The target is ribosome-binding factor A from Rhodobacterales.

Target sequence: MHDGHEISEVIRRVVAEQLDPARIVDVTVSDDVDHDDEPILRVEVIFEVEGDRLDPKKVMGLVRHLREPLQALHEKRFPMISFLTLDEFSGAAA

Starting minibinder sequence: SDKELEKRVYEILEELAEQASSLKELRLIFAINQVIYYIMEMLENGEEPSEEDIKEVKRLQKFVIEESEDPEEAERMLKEVFELLMKLIKEN

In silico complex, binder last:
Amino acid sequence: MHDGHEISEVIRRVVAEQLDPARIVDVTVSDDVDHDDEPILRVEVIFEVEGDRLDPKKVMGLVRHLREPLQALHEKRFPMISFLTLDEFSGAAA
Amino acid sequence: SDKELEKRVYEILEELAEQASSLKELRLIFAINQVIYYIMEMLENGEEPSEEDIKEVKRLQKFVIEESEDPEEAERMLKEVFELLMKLIKEN
Repeated sequence: MHDGHEISEVIRRVVAEQLDPARIVDVTVSDDVDHDDEPILRVEVIFEVEGDRLDPKKVMGLVRHLREPLQALHEKRFPMISFLTLDEFSGAAA
Repeated sequence: SDKELEKRVYEILEELAEQASSLKELRLIFAINQVIYYIMEMLENGEEPSEEDIKEVKRLQKFVIEESEDPEEAERMLKEVFELLMKLIKEN
């Protein structure tokens, strides 16, 4: 069994590598469930929109590049990935 | 082959993403991409998907659509991509 820190670090590394040069402010990974109480990984990628935007091709390739690292950690939960701008993240906290 | 199908599917998804006019639209296409990738993974080994696999895919589709910021548009996009996927499968 791999702990959440190791899973989070792998996801953070892949996101940063694949979305370069986009400014990734943070990547959060938490345990959650879908609407039928089946376990998922909730991944939130927080980025800055000023000056740079997400490259569509890099964003679409992200899922494929996460597959092997997560399999290596025996992580079978569906990684629900959401992209939030820093403003959206800050507003949600308010 | 399965690798040829996978390549064509991802090329279609990338093309849709290139056409996105807003971050909102890109997020919706990415959500669809996550579902399509899961479907492709289910089919990867050439085995017939079980009834349980199909139920899981449908559950994830519903979840992704309902979690999106525009469920109606997400559902429409997924339907279009799924129809294209089915045509590609039949052509091979």

Every structure here is computed, and every effect on binding is a judgment drawn from a model's assessment of the interface, with nothing measured.

The first round changes the binder from E to Q at position 41 and from E to D at position 67, and predicted binding is about the same. Q41 still lies against target R67 but, being neutral, gives up the salt bridge. The shorter D67 keeps its salt bridge to target R42 and loses a hydrogen bond to target H35. These lost polar links seem dispensable. The starting design remains the parent, the best design so far, on which new replacements are made.

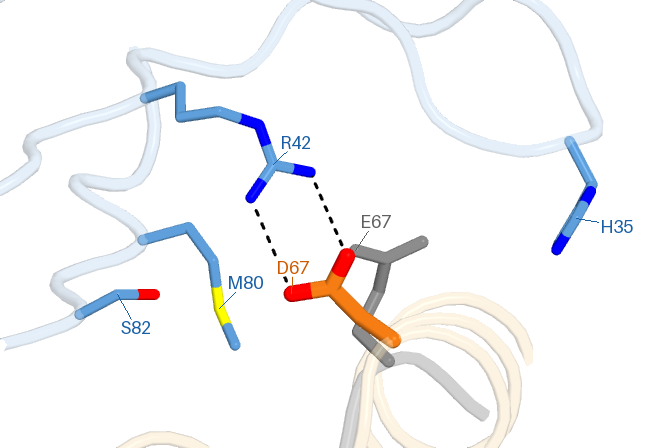
E to D at binder position 67 beside target H35, R42, M80 and S82, with the old side chain gray, the new one orange and target residues blue. In every panel, a dashed line is a polar contact in that particular model; the description keeps to bonds found in a majority of the models.

Round two combines F to N at position 30 with E to K at position 41. Predicted binding is weaker. The parent's F30 sits among the hydrophobic target residues V59, M60, V63, I81 and F83. The variant docks differently: N30 meets target S82 and the backbone of F83, while K41 leaves target R67 for the acidic D34, D36 and E38. Reversing the charge may help drive the rearrangement, though the loss of the ring could too.

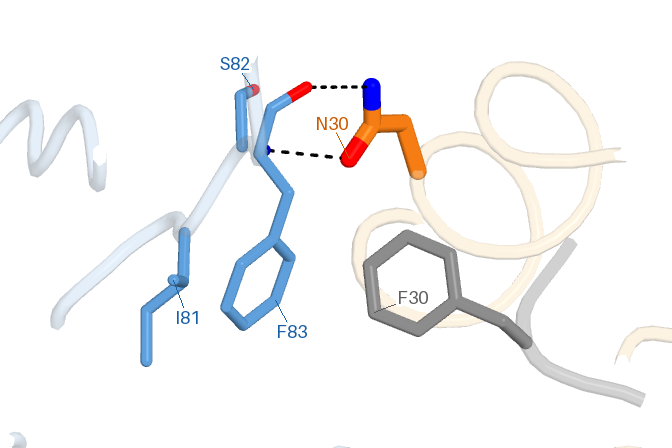
F to N at binder position 30 near target I81, S82 and F83, with the old binder laid onto the new pose.

With I to F at position 29 and E to V at position 44, round three leaves predicted binding essentially unchanged. I29 rests on target M60, whereas F29 only grazes it. V44 loses the salt bridge to target R67 and finds no lasting partner. Neither original contact appears essential in this parent.

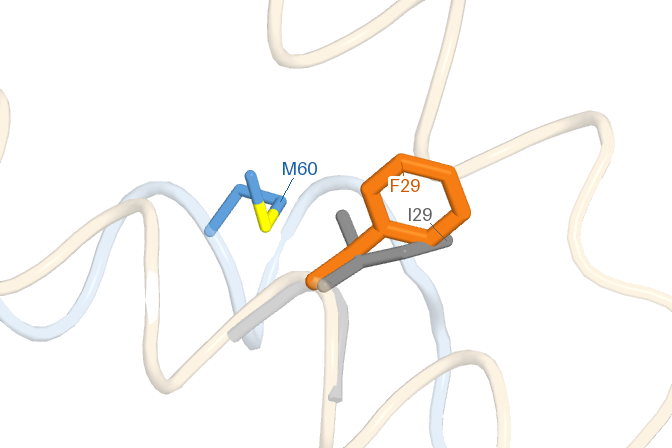
I to F at binder position 29 beside target M60.

Round four tries A to F at position 17 and E to D at position 41, and predicted binding weakens. D41 preserves the salt bridge to target R67. F17 keeps alanine's contacts with target P56 and M60 and adds V59, but binder I29 and F30 both lose M60. The large ring may gain its own contact at its neighbours' expense.

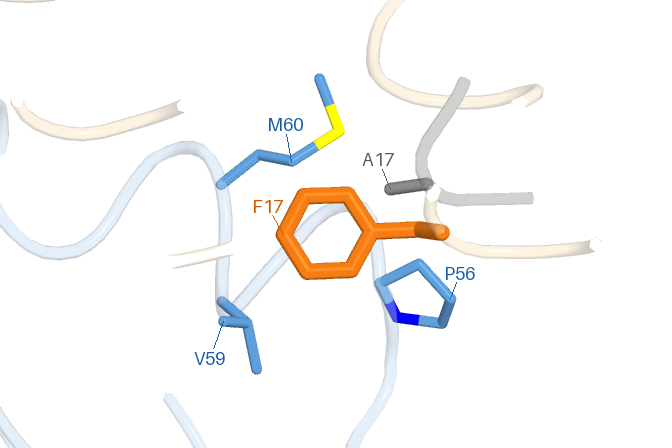
A to F at binder position 17 with target P56, V59 and M60.

In round five, N to Q at position 33 and M to I at position 42 give weaker predicted binding. Q33 hydrogen-bonds to the backbone of target M60 as N33 does, and position 42 has no stable target contact in either form. Elsewhere, binder F63 and E67 lose target H35, and binder E18 loses target K57. Contacts at the replaced positions do not explain the decline.

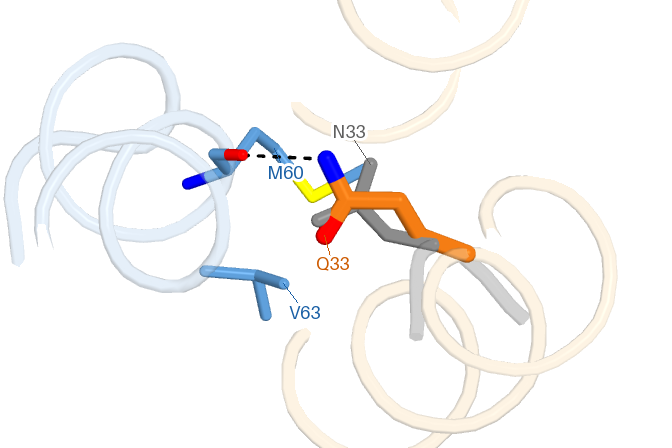
N to Q at binder position 33 beside target M60 and V63.

Round six pairs A to R at position 17 with F to Y at position 63. Predicted binding is far weaker, and the binder cannot be placed reliably. In the parent, A17 fits against target P56 and M60, and F63 against target D34, H35, I40 and M80. A long, charged arginine may fit the first site poorly, or the added hydroxyl may disturb the second.

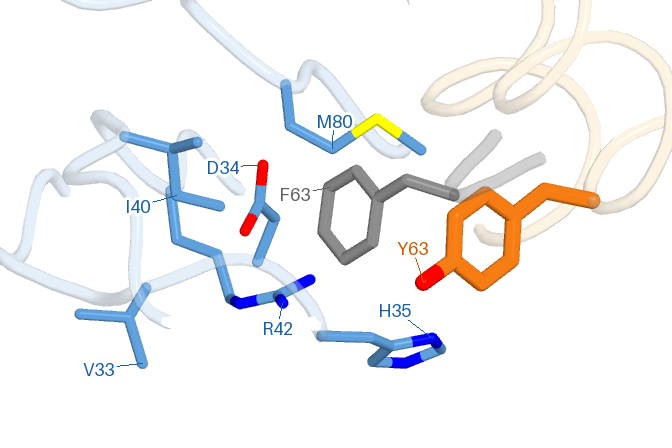
F to Y at binder position 63, laid onto the parent's pose near target D34, H35, I40, R42 and M80.

The replacements in round seven are F to R at position 30 and L to N at position 60. Predicted binding becomes much weaker, with no dependable docking arrangement. F30 covers the hydrophobic patch around target V59 and I81, and binder L60 leans on target F78. Both replacements put polar groups against nonpolar surfaces, where shedding water would probably bring little in return.

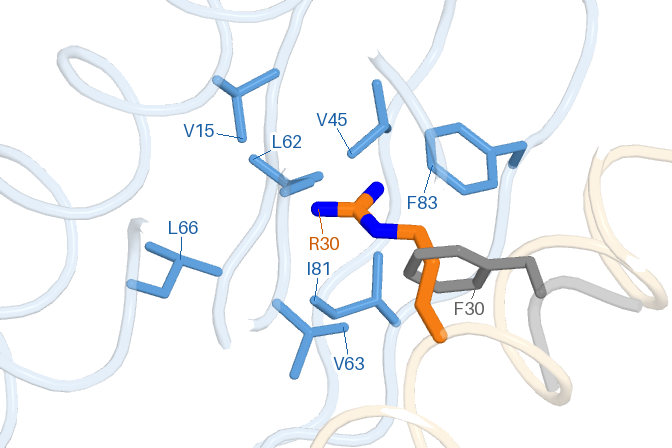
F to R at binder position 30, laid onto the parent's pose among target L62, V63, I81 and F83.

Round eight brings N to A at position 33 and E to K at position 66, and predicted binding holds steady. A33 still touches target M60 without the backbone hydrogen bond, while K66 loses the hydrogen bond to target H35 and only brushes it. Neither bond seems decisive, perhaps because water can satisfy the same groups.

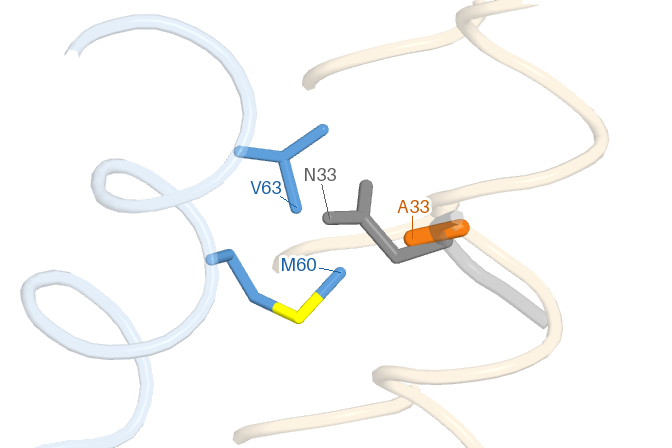
N to A at binder position 33 beside target M60 and V63.

E to W at position 18 and L to Y at position 26, in round nine, make predicted binding far weaker. The parent's E18 touches target K57 but lies near the like charge of target D55, and L26 rests on target P56. Any relief from that repulsion may be outweighed by the bulk of the new rings, although the variant's placement is too uncertain to tell.

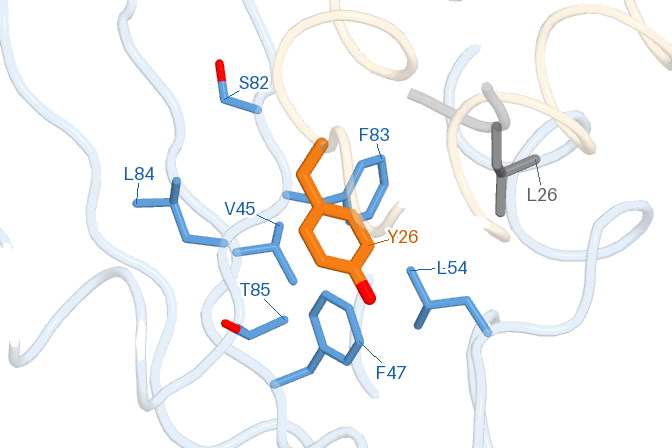
L to Y at binder position 26, laid onto the parent's pose near target V45, F47, L54 and F83.

Round ten makes Y to Q at position 10 and Y to D at position 37, with little change in predicted binding. Position 10 only skims target R64 either way. Y37 lies along target V63, R64 and R67; D37 retains V63 and forms a salt bridge with R67. At this basic edge of the site, charge pairing plausibly compensates for lost aromatic packing.

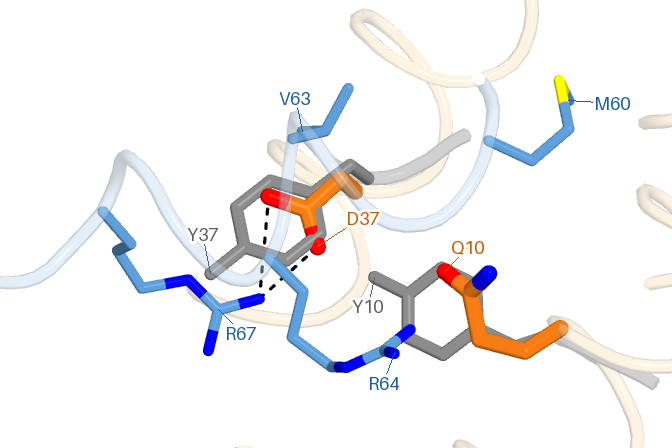
Y to D at binder position 37 and Y to Q at position 10, with target M60, V63, R64 and R67.

After I to V at position 29 and E to D at position 44 in round eleven, predicted binding is comparable to the parent's. Valine still reaches target M60, but the shorter acid loses its salt bridge to target R67. As in round three, that bridge appears optional.

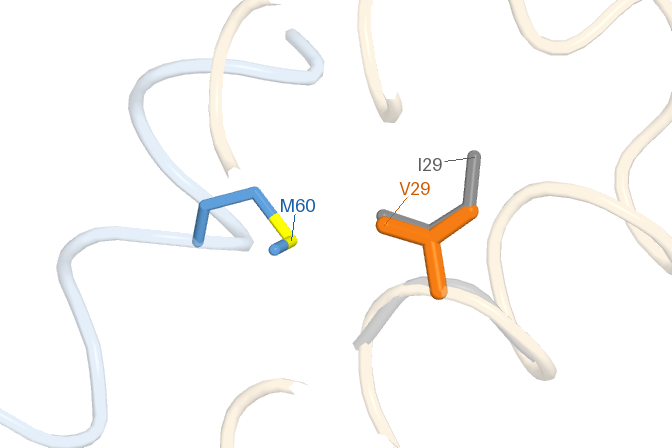
I to V at binder position 29 beside target M60.

Round twelve combines E to L at position 14 with F to S at position 30. Predicted binding is stronger. Where E14 hardly reaches target K57 and M60, L14 settles against both, a sensible match for methionine and the hydrocarbon stem of lysine. S30 gives up the ring's extensive packing and only brushes target V59, M60 and F83.

Elsewhere, binder E6 gains a salt bridge to target R64, binder Y10 meets target M60, and binder Q34 meets target M80. The new leucine and the smaller residue at 30 may together let the helices seat better, though their contributions cannot be separated. Both replacements are carried forward in the new parent.

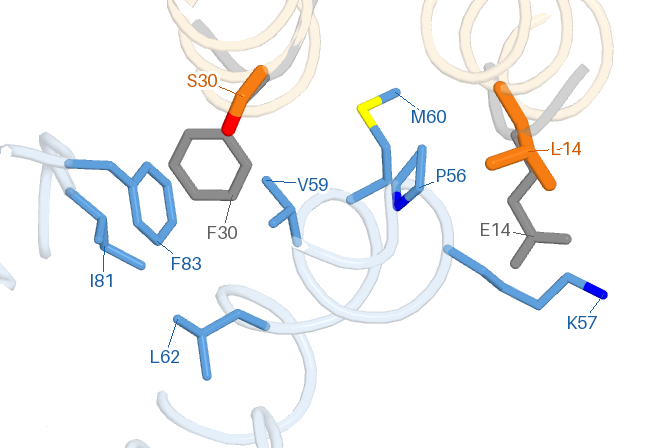
F to S at binder position 30 and E to L at position 14, with target K57, V59, M60, I81 and F83.

In round thirteen, I to F at position 29 and Y to F at position 38 leave predicted binding much weaker. F38 stays on target F78 without its hydroxyl. F29 reaches target P56 as well as M60, but binder L14 and A17 lose M60 and the E6 salt bridge disappears. Since F29 is tolerated in round three, either the new parent accommodates it less well or the hydroxyl of Y38 matters.

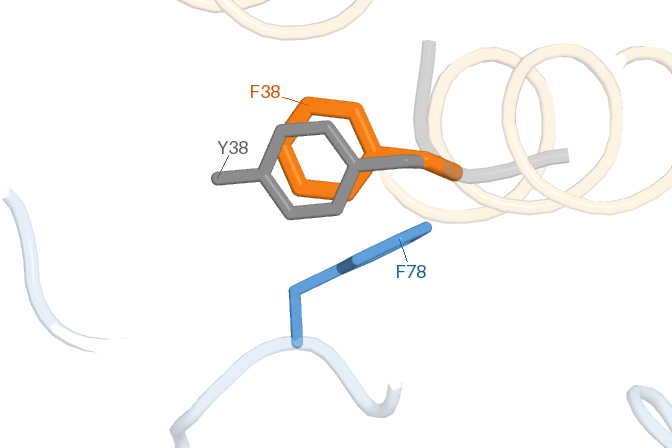
Y to F at binder position 38 beside target F78.

Round fourteen tests A to K at position 17 with L to W at position 60. Predicted binding is far weaker, and no trustworthy arrangement emerges. The parent's A17 touches target M60, while its L60 nestles among target I40, F78 and M80. Both new side chains are larger, so crowding at either site is plausible, and lysine also brings charge to a nonpolar contact.

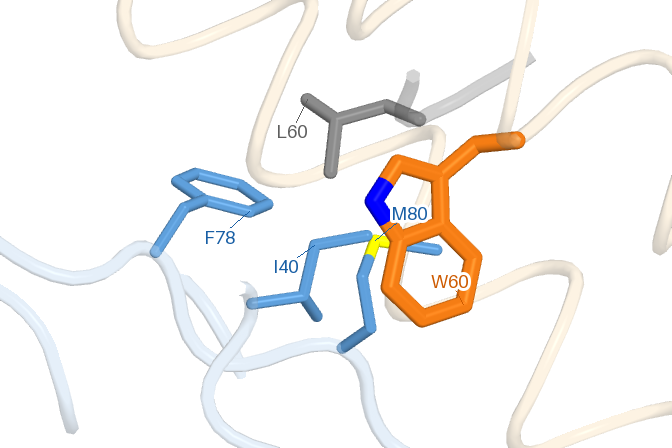
L to W at binder position 60, laid onto the parent's pose with target I40, F78 and M80.

L to F at position 14 and S to A at position 30 make up round fifteen, and predicted binding weakens sharply. F14 keeps target K57 but loses M60, as does binder Y10. A30 makes the same faint contacts as serine. This suggests that a flat ring fits beside target M60 less well than leucine, though a role for the serine hydroxyl cannot be excluded.

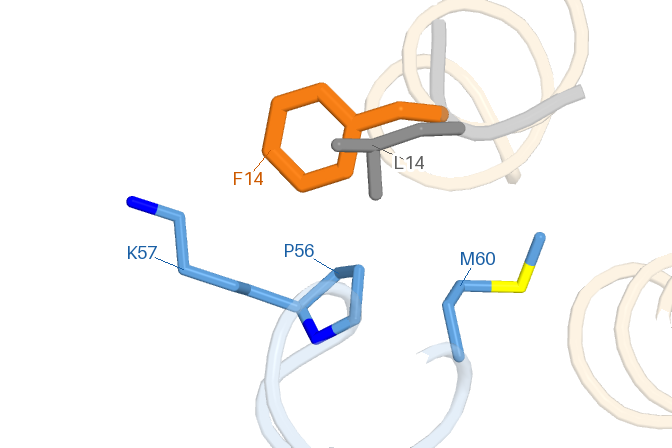
L to F at binder position 14 with target P56, K57 and M60.

Round sixteen introduces Q to V at position 34 and L to F at position 60, giving much weaker predicted binding. Q34 lies against target V63, M80 and I81 and hydrogen-bonds to the I81 backbone. V34 touches target V63 and F78 but has no side-chain group for that bond. F60 retains target F78 while losing I40 and M80. Either replacement could loosen the hold on the target's strands.

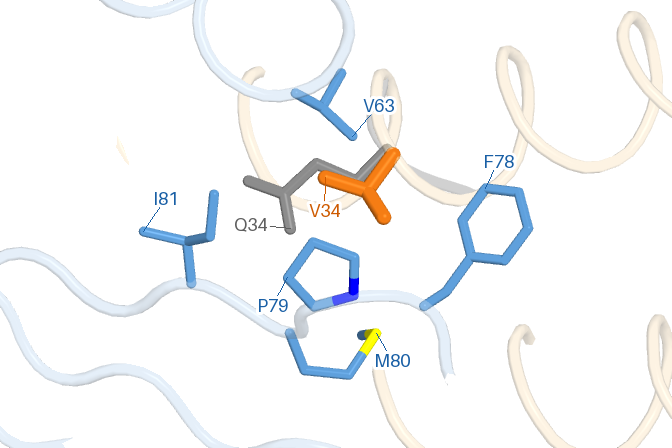
Q to V at binder position 34 with target V63, F78, P79, M80 and I81.

With Y to V at position 10 and A to E at position 17, predicted binding in round seventeen is far weaker. The binder shifts: V10 meets target P56 and V59 in place of M60 and R64, and E17 leaves target M60 to hydrogen-bond with the F83 backbone. Binder L23 and L26 lose target F47 and P56, respectively. The new contacts apparently fail to repay the loss of the parent's fit.

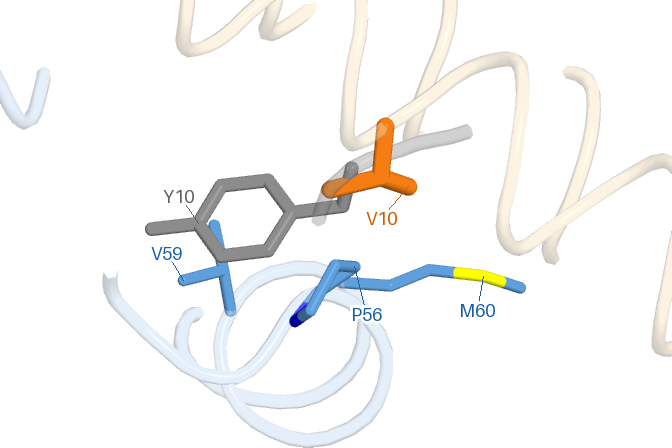
Y to V at binder position 10 near target P56, V59 and M60, with the old binder laid onto the new pose.

Round eighteen makes L to A at position 13 and I to L at position 29. Predicted binding is much weaker, and the docking becomes uncertain. In the parent, L13 only grazes target M60, while I29 rests against it. These modest contacts do not explain so large a loss; one possibility is that L13 supports the binder's own helical packing.

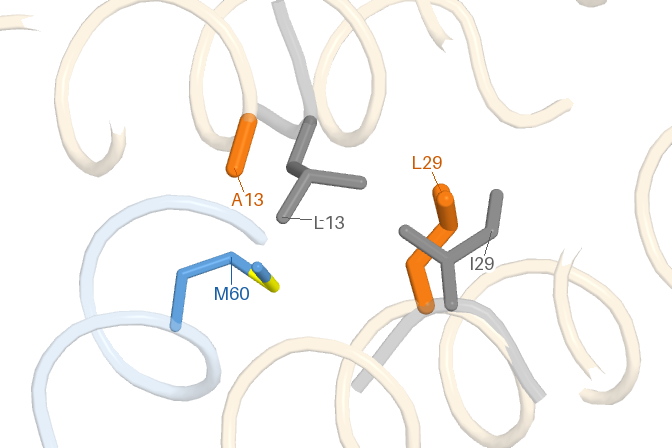
I to L at binder position 29 and L to A at position 13, laid onto the parent's pose beside target M60.

Round nineteen joins E to Q at position 41 with E to L at position 56, and predicted binding is stronger. Q41 exchanges the salt bridge to target R67 for a hydrogen bond and packing. E56 sits loosely near target E38, P39, I40 and F78, whereas L56 presses on P39 and F78. Binder R59 also gains a salt bridge to target D32.

Leucine plausibly suits these nonpolar rings while removing a negative charge near target E38. Q41 brings no evident gain in round one, which hints at a larger role for L56, but both the parent and the accompanying replacement differ there. Both changes are kept.

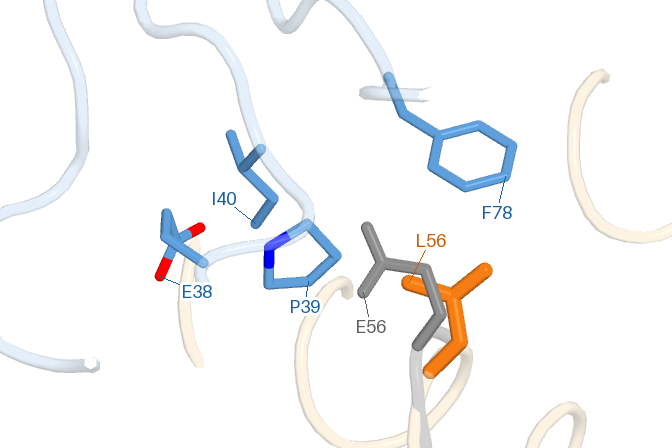
E to L at binder position 56 with target E38, P39, I40 and F78.

The best design overall thus carries L14, S30, Q41 and L56. Its predicted binding is far stronger than the starting design's, and its interface is modelled with confidence.

Final sequence: SDKELEKRVYEILLELAEQASSLKELRLISAINQVIYYIMQMLENGEEPSEEDIKLVKRLQKFVIEESEDPEEAERMLKEVFELLMKLIKEN

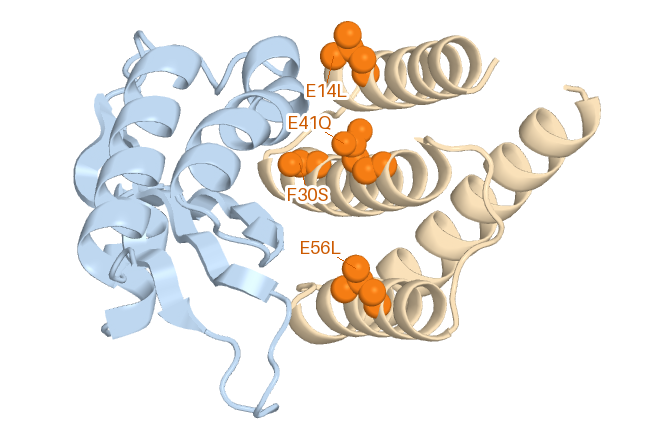
The whole final complex, with the target pale blue, the binder pale orange and side chains that differ from the start as orange spheres.

The predictions favor a binder that covers two nonpolar areas of this target with closely fitting side chains, although the paired replacements make each positional preference an inference. Around target P56, K57 and M60, they favor leucine at binder position 14 and a small alanine at 17, supported by binder Y10, L26 and I29. Serine serves at 30 when paired with L14. Around target P39, I40, F78 and M80, they favor leucines at binder positions 56 and 60, alongside the aromatic Y38 and F63.

Polar side chains complete the modelled fit. Binder R27, Q34 and Y38 hydrogen-bond to the backbone of target F83, I81 and P79, respectively. Binder E6, E44 and E67 pair with target arginines, and neutral glutamine suffices at 41. The salt bridge from binder position 44 and the hydrogen bonds from 33 and 66 look expendable, at least in the starting design.

The predictions disfavor variants with bulky or charged residues at binder position 17, aromatic or polar replacements for L60, or a ring at 14. They also counsel against removing the amide of Q34, the hydroxyl of Y38 or the bulk of L13. Added hydrophobic size is no general remedy: both predicted gains include a leucine replacing a loosely engaged glutamate beside a nonpolar patch of the target.